Side-chain replacements in an antibody Fv directed at a bacterial nucleoside phosphorylase

The target was a bacterial pyrimidine/purine nucleoside phosphorylase: MSDKFDNVSVGKKANVFFDGKCVSHSVFFPDGSRKTVGVILPGSQLTFNVGAPELMEITSGTCDVKIAGEAAFKTYTAGTSFKVAENGSFDIHAKDEVNYVCSFG

The starting binder was an antibody Fv: VH: EVKLQQSGAELVKPGASVKLSCTASGFTFTSSYMHWVKQRPGQGLEWIGRIYPGSGSTKYDPKFQGKATITVDMYSNIAYLRLTSLTSEDTAVYYCGRSVGDGPIYLWGAGTTVTVSS VL: DIELTQSPSSVPVTLGESVSISCRSSTSLLEDDNYNPLYWFLQRPGQSPQLLIYYATLRFSGVSDRFSGSGSGTDFTLRISRVEAGDFGVYYCLQGKYYPYTFGSGTKLEIK

Structure prediction before any mutation:
């Protein structure tokens, strides 16, 4: 996984969730697709509901994630990822500062 | 070079079936959504449906359920639209298009004209 | 199905004038991250549609800055400043939030 995206546009206004516990910026690619690059603050325990399917790639830190319909939390660290189905949800517990890239569709 | 090349015009009789093709080049076919859009003469655009080639997953406008079938050939990077039980209402230009993720249909083919005539 | 209502259905315009085209959605298209999957296309006579604006307000690569999109939720506007000959054709909005995806009825931009 590259440390950076090249040839992209960045949305200047941040996406702020859960009173600032999760913050991201949208990144737009030449084909009109987007991803978000964000951070979840240490100790946060958040529930996300999704519309389009999502791929969550963890780029740093450690978190425990339970995807709705699965039996238990699973630990994710840098270089690991999980998928969330259309109209699904997941709980994420950040053990430290968690950085991620989210892709849609 | 990123492009979508559509098959040539079709003249068909009522009740027949037709299979249109859309050949993709210059991008990763498995990570694309491939869409089909209908336009009757002098009329607006109608979204028929789309396929995600990586999984074969499809979505259709209910109006086209039973009329249209979208498939892919992963090895040749071709998306297909099959139309069955053709009537004069199926006379139209059919466009294929590509999107990535939840993004727009940013790349379009030139369209294939289907004429249903007795 | 989500209905997109475009107005006007046709508008005659003199070269060099500015024009605004409306697209109204029967339900809000706003996503939780404040983007609207609402796209604008131009279809020139005899051509396939061309993407102009995506996510309601973002200009696609290579599209003239004379085109701008605005709006959120249910009401969206495409503005074309200093209309040029290449701008004539039919403009469509498309929503990509809910299946089935739906196009607006179109707005024809004509030489006055």
């Amino acid at each position: 996984m590259s440390d950076k995206f090249d040839n992209v546009s960045v949305g200047k206004k941040a996406n702020v969730f859960f009173d600032g516990k999760c913050v991201s910026h949208s990144v737009f690619f030449p084909d009109g697709s987007r991803k978000t690059v964000g951070v979840i603050l240490p100790g946060s325990q958040l529930t996300f509901n999704v519309g389009a399917p999502e791929l969550m790639e963890i780029t740093s830190g450690t978190c425990d994630v339970k995807i709705a319909g699965e039996a238990a939390f699973k630990t994710y660290t840098a270089g690991t990822s999980f998928k969330v189905a259309e109209n699904g949800s997941f709980d994420i517990h950040a053990k430290d500062e968690v950085n991620y890239v989210c892709s849609f569709g | 070079e990123v492009k979508l090349q559509q098959s040539g015009a079709e003249l068909v009789k009522p009740g027949a079936s037709v299979k249109l093709s859309c050949t993709a080049s210059g991008f990763t076919f498995t990570s694309s959504y491939m869409h089909w859009v209908k336009q009757r003469p002098g009329q607006g655009l109608e979204w028929i449906g789309r396929i995600y080639p990586g999984s074969g997953s499809t979505k259709y406008d209910p109006k086209f359920q039973g009329k249209a079938t979208i498939t892919v050939d992963m090895y040749s990077n071709i998306a297909y639209l099959r139309l069955t039980s053709l009537t004069s209402e199926d006379t139209a230009v059919y466009y294929c298009g590509r999107s990535v993720g939840d993004g727009p249909i940013y790349l379009w083919g030139a369209g294939t004209t289907v004429t249903v005539s007795s | 199905d989500i209905e997109l209502t475009q107005s006007p259905s046709s508008v005659p315009v003199t070269l060099g004038e500015s024009v605004s085209i409306s697209c109204r959605s029967s339900t809000s298209l706003l996503e939780d991250d404040n983007y609207n999957p609402l796209y604008w296309f131009l279809q020139r006579p005899g051509q396939s549609p061309q993407l102009l604006i995506y996510y309601a307000t973002l200009r696609f690569s290579g599209v003239s800055d004379r085109f701008s999109g605005s709006g959120s939720g249910t009401d969206f506007t495409l503005r074309i400043s200093r209309v040029e000959a290449g701008d004539f054709g039919v403009y469509y909005c498309l929503q990509g939030k809910y299946y089935p995806y739906t196009f607006g009825s179109g707005t024809k931009l004509e030489i006055k």

Binder residues are marked HC (heavy chain) or LC (light chain), and unmarked residues belong to the target. Numbering is sequential along each chain. All structures and effects on binding were computed, not measured.

The site centred on the stretch from Ser26 to Arg34. LC Tyr35, LC Tyr55 and LC Leu58 gathered around Phe28, while the third HC loop lay over Asp31, Gly32 and Ser33. Arg34 formed salt bridges with HC Asp102 and LC Asp33.

The first candidate had alanine in place of HC Pro53 and leucine in place of HC Ser99. Set against the starting design, it was a far weaker predicted binder. Neither original residue held a steady contact, and the candidate could not be placed reliably on the target. The contacts left the loss unexplained, although altered loop shapes were a possible cause.

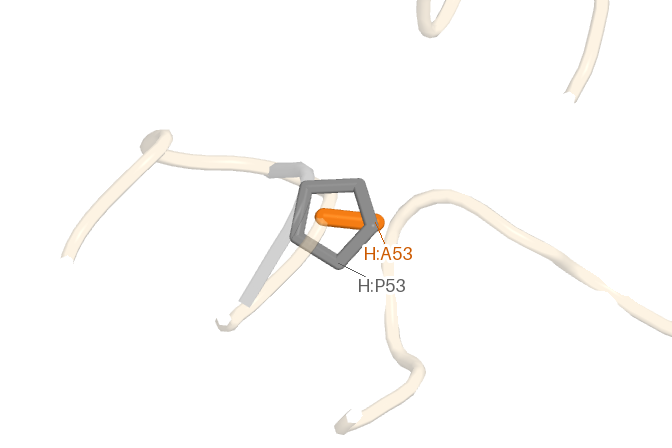
Alanine in place of HC Pro53, laid onto the earlier pose, with the old side chain gray, the new one orange and no target residue (blue in other close-ups) near enough to draw. The close-ups each come from a single predicted structure, whose polar contacts are dashed; the description keeps to bonds found in a majority of the models.

Once tyrosine was introduced in place of HC Arg98 and leucine in place of LC Asp32, the modelled interaction weakened. HC position 98 made no lasting contact either way. LC Asp32 had grazed Phe17 and Asn49, and leucine only grazed Phe17, so the added hydrophobic surface found little to cover.

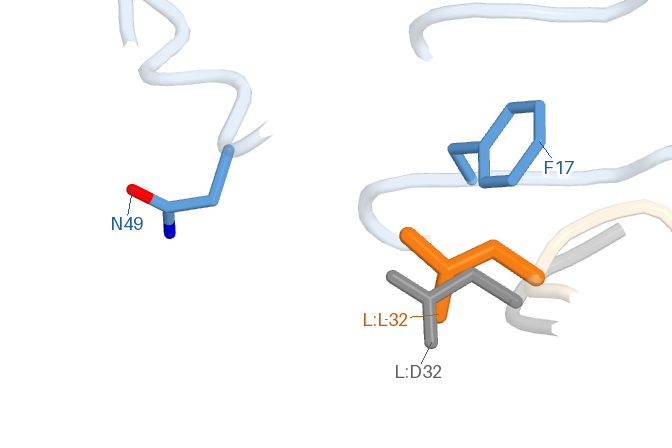
Leucine in place of LC Asp32, with Phe17 and Asn49.

The candidate with valine in place of HC Asp102 and isoleucine in place of LC Leu58 behaved in the prediction as a compromised binder. Valine gave up the salt bridge to Arg34, kept contact with Phe104 and reached Ala52. Isoleucine rested on Phe28 as leucine had. The cost could not be assigned to either replacement alone.

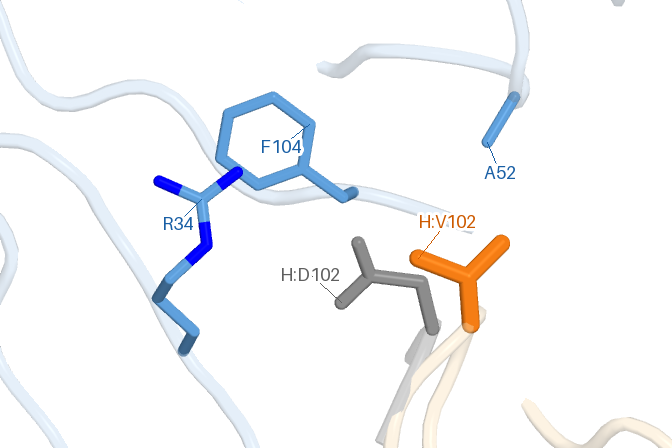
Valine in place of HC Asp102, with Arg34, Ala52 and Phe104.

Glutamate in place of HC Asp102, with asparagine in place of LC Tyr35, was predicted to render the binder far less potent. No dependable complex emerged. Glutamate preserved the charge but lengthened its reach, and the small, polar asparagine was probably a poor substitute for a ring that had covered Ser26 and Phe28.

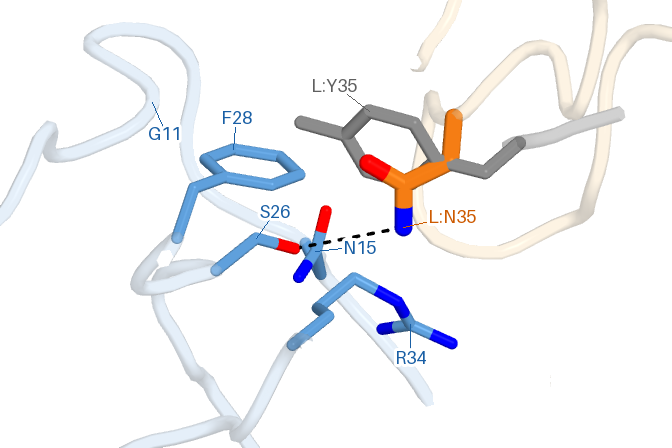
Asparagine in place of LC Tyr35, with Ser26, Phe28 and Arg34.

Another candidate combined valine in place of HC Asp102 with isoleucine in place of LC Tyr35. Its computed affinity was raised, and it became the current lead. Valine again surrendered the salt bridge and met Ala52. Isoleucine left Ser26 to lie against Phe28 and Arg34, and neighbouring LC Asn34 gained a hydrogen bond to Asn15. Because the same valine had appeared in a losing pair, its partner evidently mattered. A branched aliphatic group plausibly suited the phenyl ring and the hydrocarbon stem of the arginine.

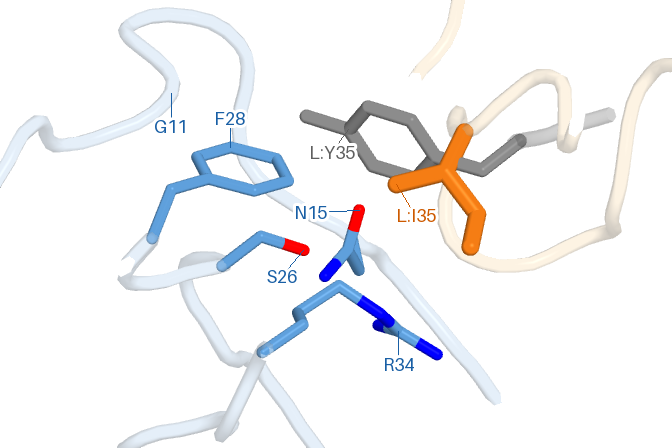
Isoleucine in place of LC Tyr35, with Asn15, Ser26, Phe28 and Arg34.

With glutamate in place of LC Asp33 and phenylalanine in place of LC Tyr54, binding was expected to strengthen, and both were carried forward. The longer acid kept the Asn15 contact and Arg34 salt bridge while reaching Phe17, although LC Asn34 lost its bond to Asn15. Phenylalanine, at a framework position, covered Phe28 and Gly32 as tyrosine had, suggesting that the hydroxyl was dispensable.

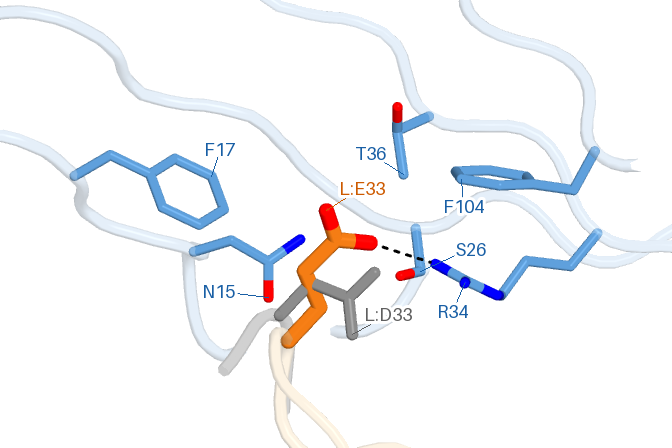
Glutamate in place of LC Asp33, with Asn15, Phe17 and Arg34.

The candidate with lysine in place of LC Phe54 and aspartate in place of LC Phe60, set against the current lead, was a much weaker predicted binder. Its position on the target was uncertain. The original rings had covered Phe28, Gly32 and Asp31. Charged groups probably sacrificed that packing, and the new aspartate may have repelled Asp31.

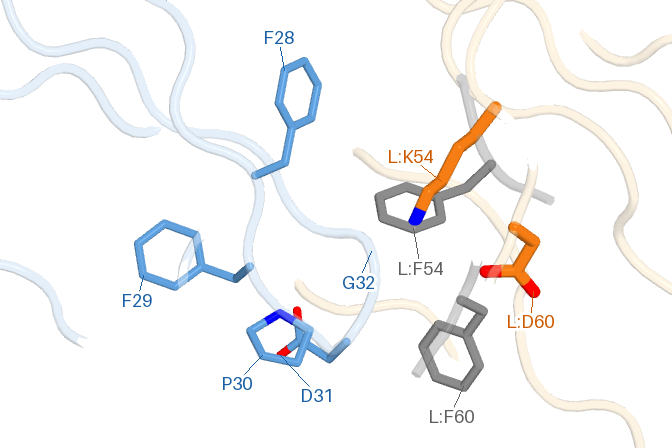
Lysine in place of LC Phe54 and aspartate in place of LC Phe60, with Phe28 through Gly32.

Once threonine stood in place of HC Tyr33 and aspartate in place of LC Glu33, the modelled interaction strengthened, giving a new lead. The restored aspartate left Phe17 but held Asn15 and Arg34. Threonine lost the tyrosine's contact with Gly105 and made no steady one of its own. Nearby, however, HC Arg50 formed a salt bridge with Glu86, HC Ser57 hydrogen-bonded to the same acid, and HC Tyr52 settled on Pro53. Removing a bulky ring may have let the second HC loop approach, though the pairing prevented firm attribution. HC Tyr106 eased away from Asp31, and HC Val102 left Ala52, lying instead against Phe104.

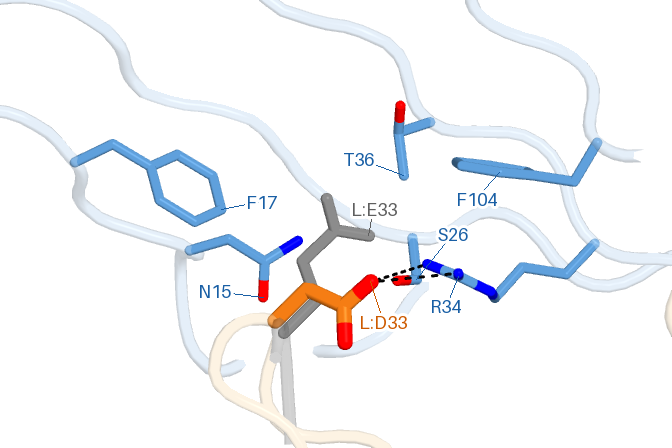
Aspartate in place of LC Glu33, with Asn15, Phe17 and Arg34.

The candidate with valine in place of HC Ser57 and phenylalanine in place of LC Asp33 was modelled as a severely compromised binder. Valine had no hydroxyl to offer Glu86. Phenylalanine spread across Asn15, Phe17, Thr36 and Phe104 but forfeited the Arg34 salt bridge, and LC Asn34 lost the contacts with Lys13, Ala14 and Asn15 that it made in the current lead. Broader packing apparently could not repay the missing polar interactions.

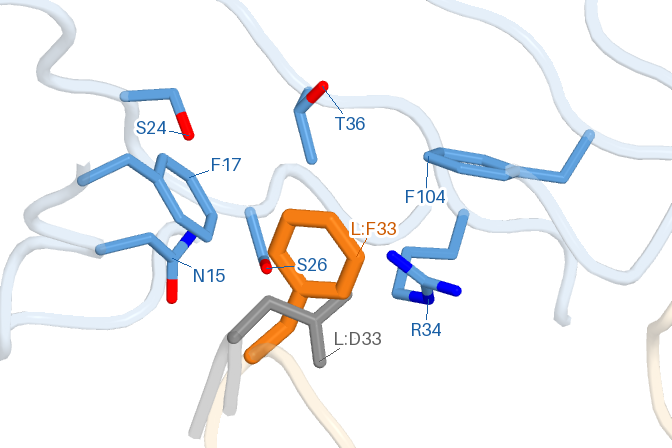
Phenylalanine in place of LC Asp33, with Asn15, Phe17, Arg34, Thr36 and Phe104.

Proline in place of HC Val102, with tyrosine in place of LC Phe54, left the binder less potent in the prediction. Proline touched Ala52 and Phe104, but valine's backbone hydrogen bond to Phe104 disappeared, consistent with proline's constrained backbone and missing amide hydrogen. Tyrosine gained a bond to the Phe29 backbone while leaving Phe28. HC Val100 also came off Asp31, and LC Tyr55 off Arg34.

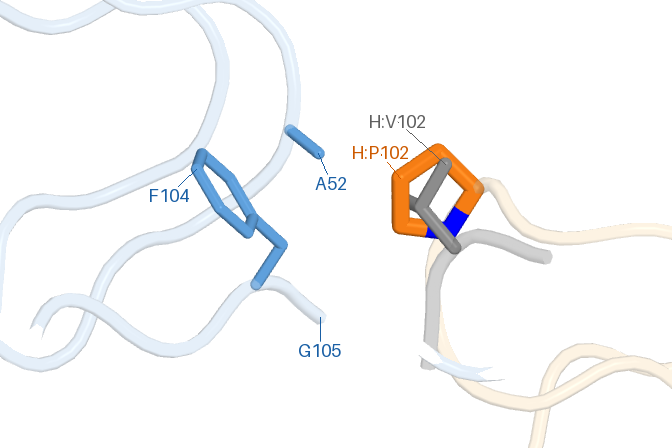
Proline in place of HC Val102, with Ala52, Phe104 and Gly105.

Next came threonine in place of HC Pro104 and tryptophan in place of HC Tyr106. Computed affinity was sharply lowered. Threonine stayed on Gly32 and added a hydrogen bond to its backbone, while tryptophan, like tyrosine, only skimmed Asp31. Within the same loop, HC Val100 lost Asp31 and HC Val102 lost Phe104. The proline may have been holding the loop in shape, or the larger ring may have displaced it.

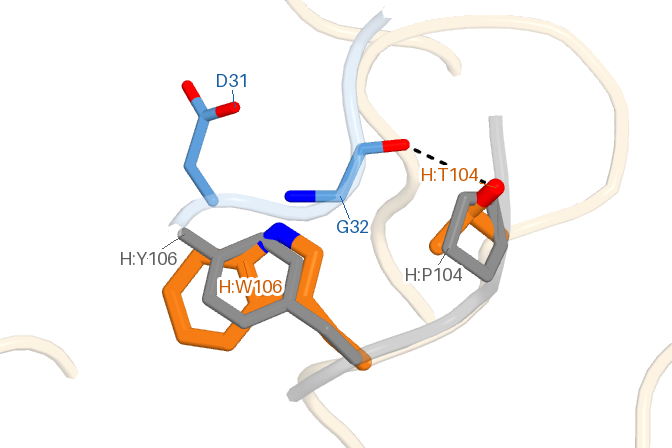
Threonine in place of HC Pro104 and tryptophan in place of HC Tyr106, with Asp31 and Gly32.

When glycine was put in place of HC Val102 and tyrosine in place of LC Ile35, binding was expected to weaken. Glycine largely released Phe104, while HC Gly101 gained a backbone hydrogen bond to Arg34. Tyrosine also bonded to Arg34 but lost Phe28, and the salt bridge of LC Asp33 moved from Arg34 to Lys13. The new bonds seemingly did not offset this rearrangement.

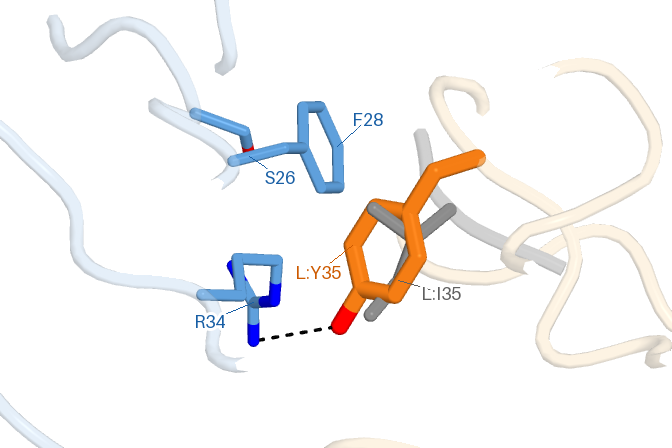
Tyrosine in place of LC Ile35, with Ser26, Phe28 and Arg34.

The candidate with tyrosine in place of LC Ile35 and serine in place of LC Asn36 was a far weaker predicted binder than the current lead. This time tyrosine lay against Gly11 and Phe28 and left Arg34. LC position 36 had no steady contact before or after, yet LC Asn34 lost its hydrogen bonds to Ala14 and Asn15, suggesting a shifted loop. In neither candidate did tyrosine span Phe28 and Arg34 as isoleucine had.

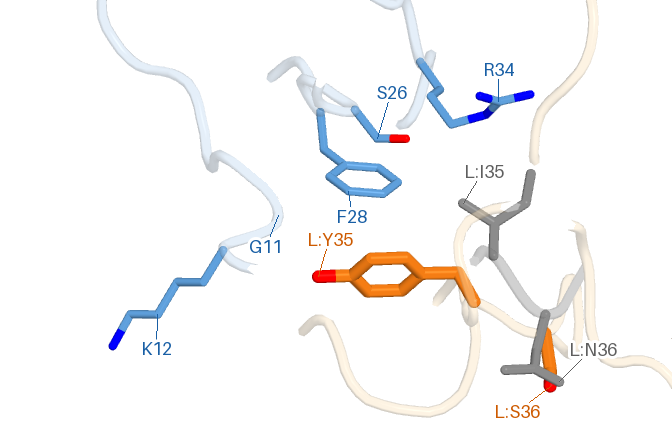
Tyrosine in place of LC Ile35 and serine in place of LC Asn36, with Gly11, Phe28 and Arg34.

Once tryptophan was introduced in place of both LC Tyr55 and LC Phe60, the modelled interaction weakened greatly. Both rings kept their predecessors' partners and added contact with Gly32, while LC Phe54 slipped off Phe28. Crowding was conceivable, but the contacts did not explain so large a loss.

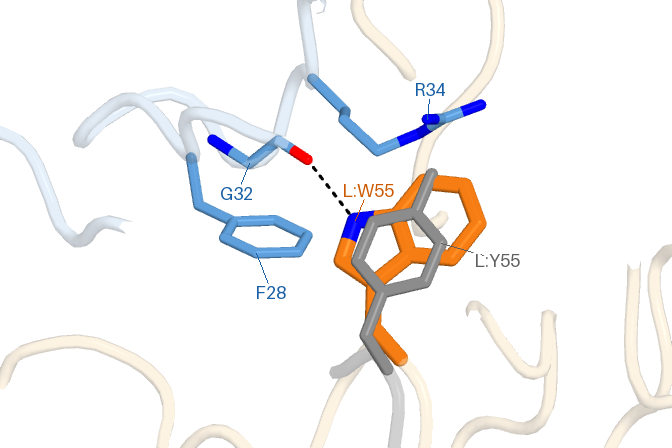
Tryptophan in place of LC Tyr55, with Phe28, Gly32 and Arg34.

The candidate with phenylalanine in place of HC Val102 and glutamate in place of HC Gly103 behaved computationally as a badly compromised binder. No trustworthy arrangement was found. Valine had fitted against Phe104 and glycine had just brushed Gly32, so the loop tip may have lacked room for a ring and a charged side chain together.

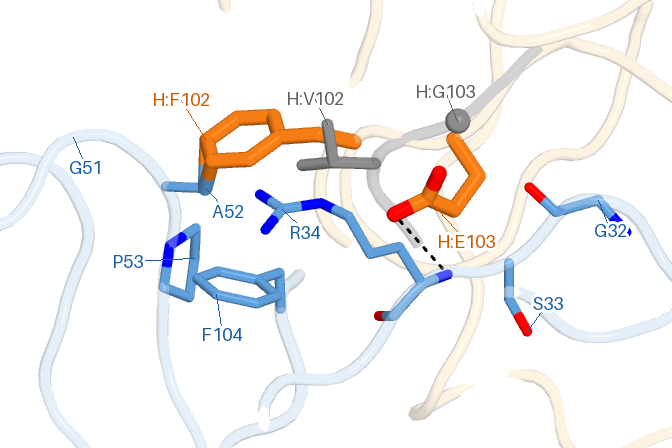
Phenylalanine in place of HC Val102 and glutamate in place of HC Gly103, with Gly32, Arg34, Ala52 and Phe104.

Lysine in place of HC Tyr52, with isoleucine in place of HC Tyr106, was predicted to leave the binder about equally potent, and the current lead was retained. Lysine only grazed Pro53, where the ring had packed, whereas isoleucine sat more closely on Asp31. LC Ser61 gained a hydrogen bond to the Pro30 backbone as HC Val102 lost its bond to Phe104. These and other shifts appeared to cancel.

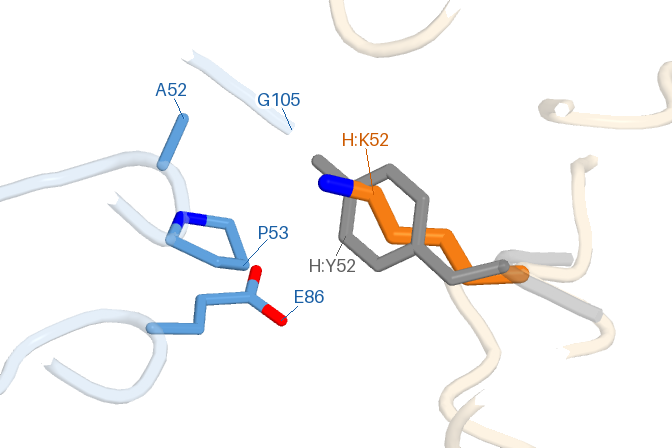
Lysine in place of HC Tyr52, with Pro53, Glu86 and Gly105.

A further candidate carried glycine in place of HC Val102 and methionine in place of HC Tyr106. Its computed affinity was raised, and both replacements were kept. Glycine gave up the backbone bond and close packing at Phe104, and methionine, like tyrosine, scarcely reached Asp31. Elsewhere, HC Gly101 paired with the Arg34 backbone and LC Ser61 bonded to the Pro30 backbone, although LC Phe54 left Phe28. The HC Gly101 bond had appeared in both candidates bearing HC Gly102, suggesting that a more flexible loop permitted it. Only here, with LC Ile35 retained and methionine added, did it accompany a gain.

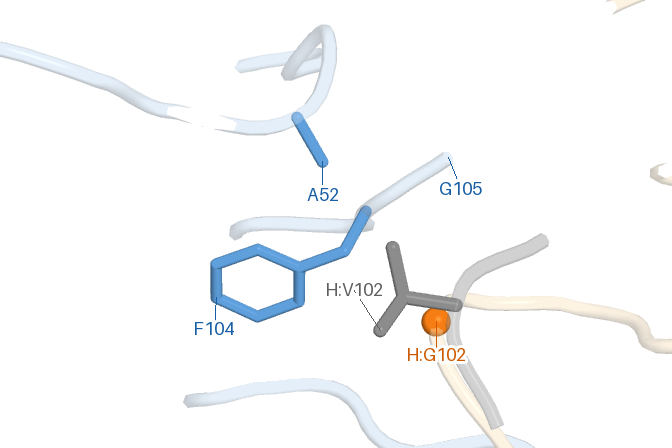
Glycine in place of HC Val102, with Ala52, Phe104 and Gly105.

That candidate was the best overall and was predicted to bind far better than the starting design. It carried HC Thr33, HC Gly102, HC Met106, LC Ile35 and LC Phe54.

Its sequence was: VH: EVKLQQSGAELVKPGASVKLSCTASGFTFTSSTMHWVKQRPGQGLEWIGRIYPGSGSTKYDPKFQGKATITVDMYSNIAYLRLTSLTSEDTAVYYCGRSVGGGPIMLWGAGTTVTVSS VL: DIELTQSPSSVPVTLGESVSISCRSSTSLLEDDNINPLYWFLQRPGQSPQLLIFYATLRFSGVSDRFSGSGSGTDFTLRISRVEAGDFGVYYCLQGKYYPYTFGSGTKLEIK

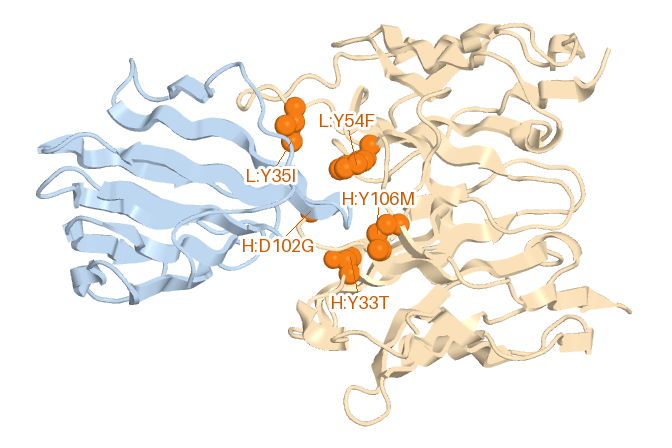
The whole final complex, with the target pale blue, the binder pale orange and side chains that differ from the start as orange spheres.

The predictions favored moderately sized hydrophobic groups around Phe28 and Arg34, with LC Ile35 and LC Tyr55 spanning both and LC Leu58 on the phenyl ring. They also favored an acid at LC position 33 to pair with Arg34, beside LC Asn34 bonding to Ala14 and Asn15. The turn at Asp31 and Gly32 was best covered by uncharged residues: LC Phe54, LC Phe60, HC Val100 and HC Pro104. A small residue at HC position 33 accompanied the engagement of Glu86 by HC Arg50 and HC Ser57, and a glycine-rich tip on the third HC loop accompanied backbone pairing with Arg34.

The predictions disfavored charges at LC positions 54 and 60, tryptophans at LC positions 55 and 60, rings at LC positions 33 and 35, and added bulk at the HC loop tip. Because replacements came in pairs, these preferences remained inferences. Extra contacts at a replaced residue repeatedly failed to improve predicted binding when its neighbours lost theirs.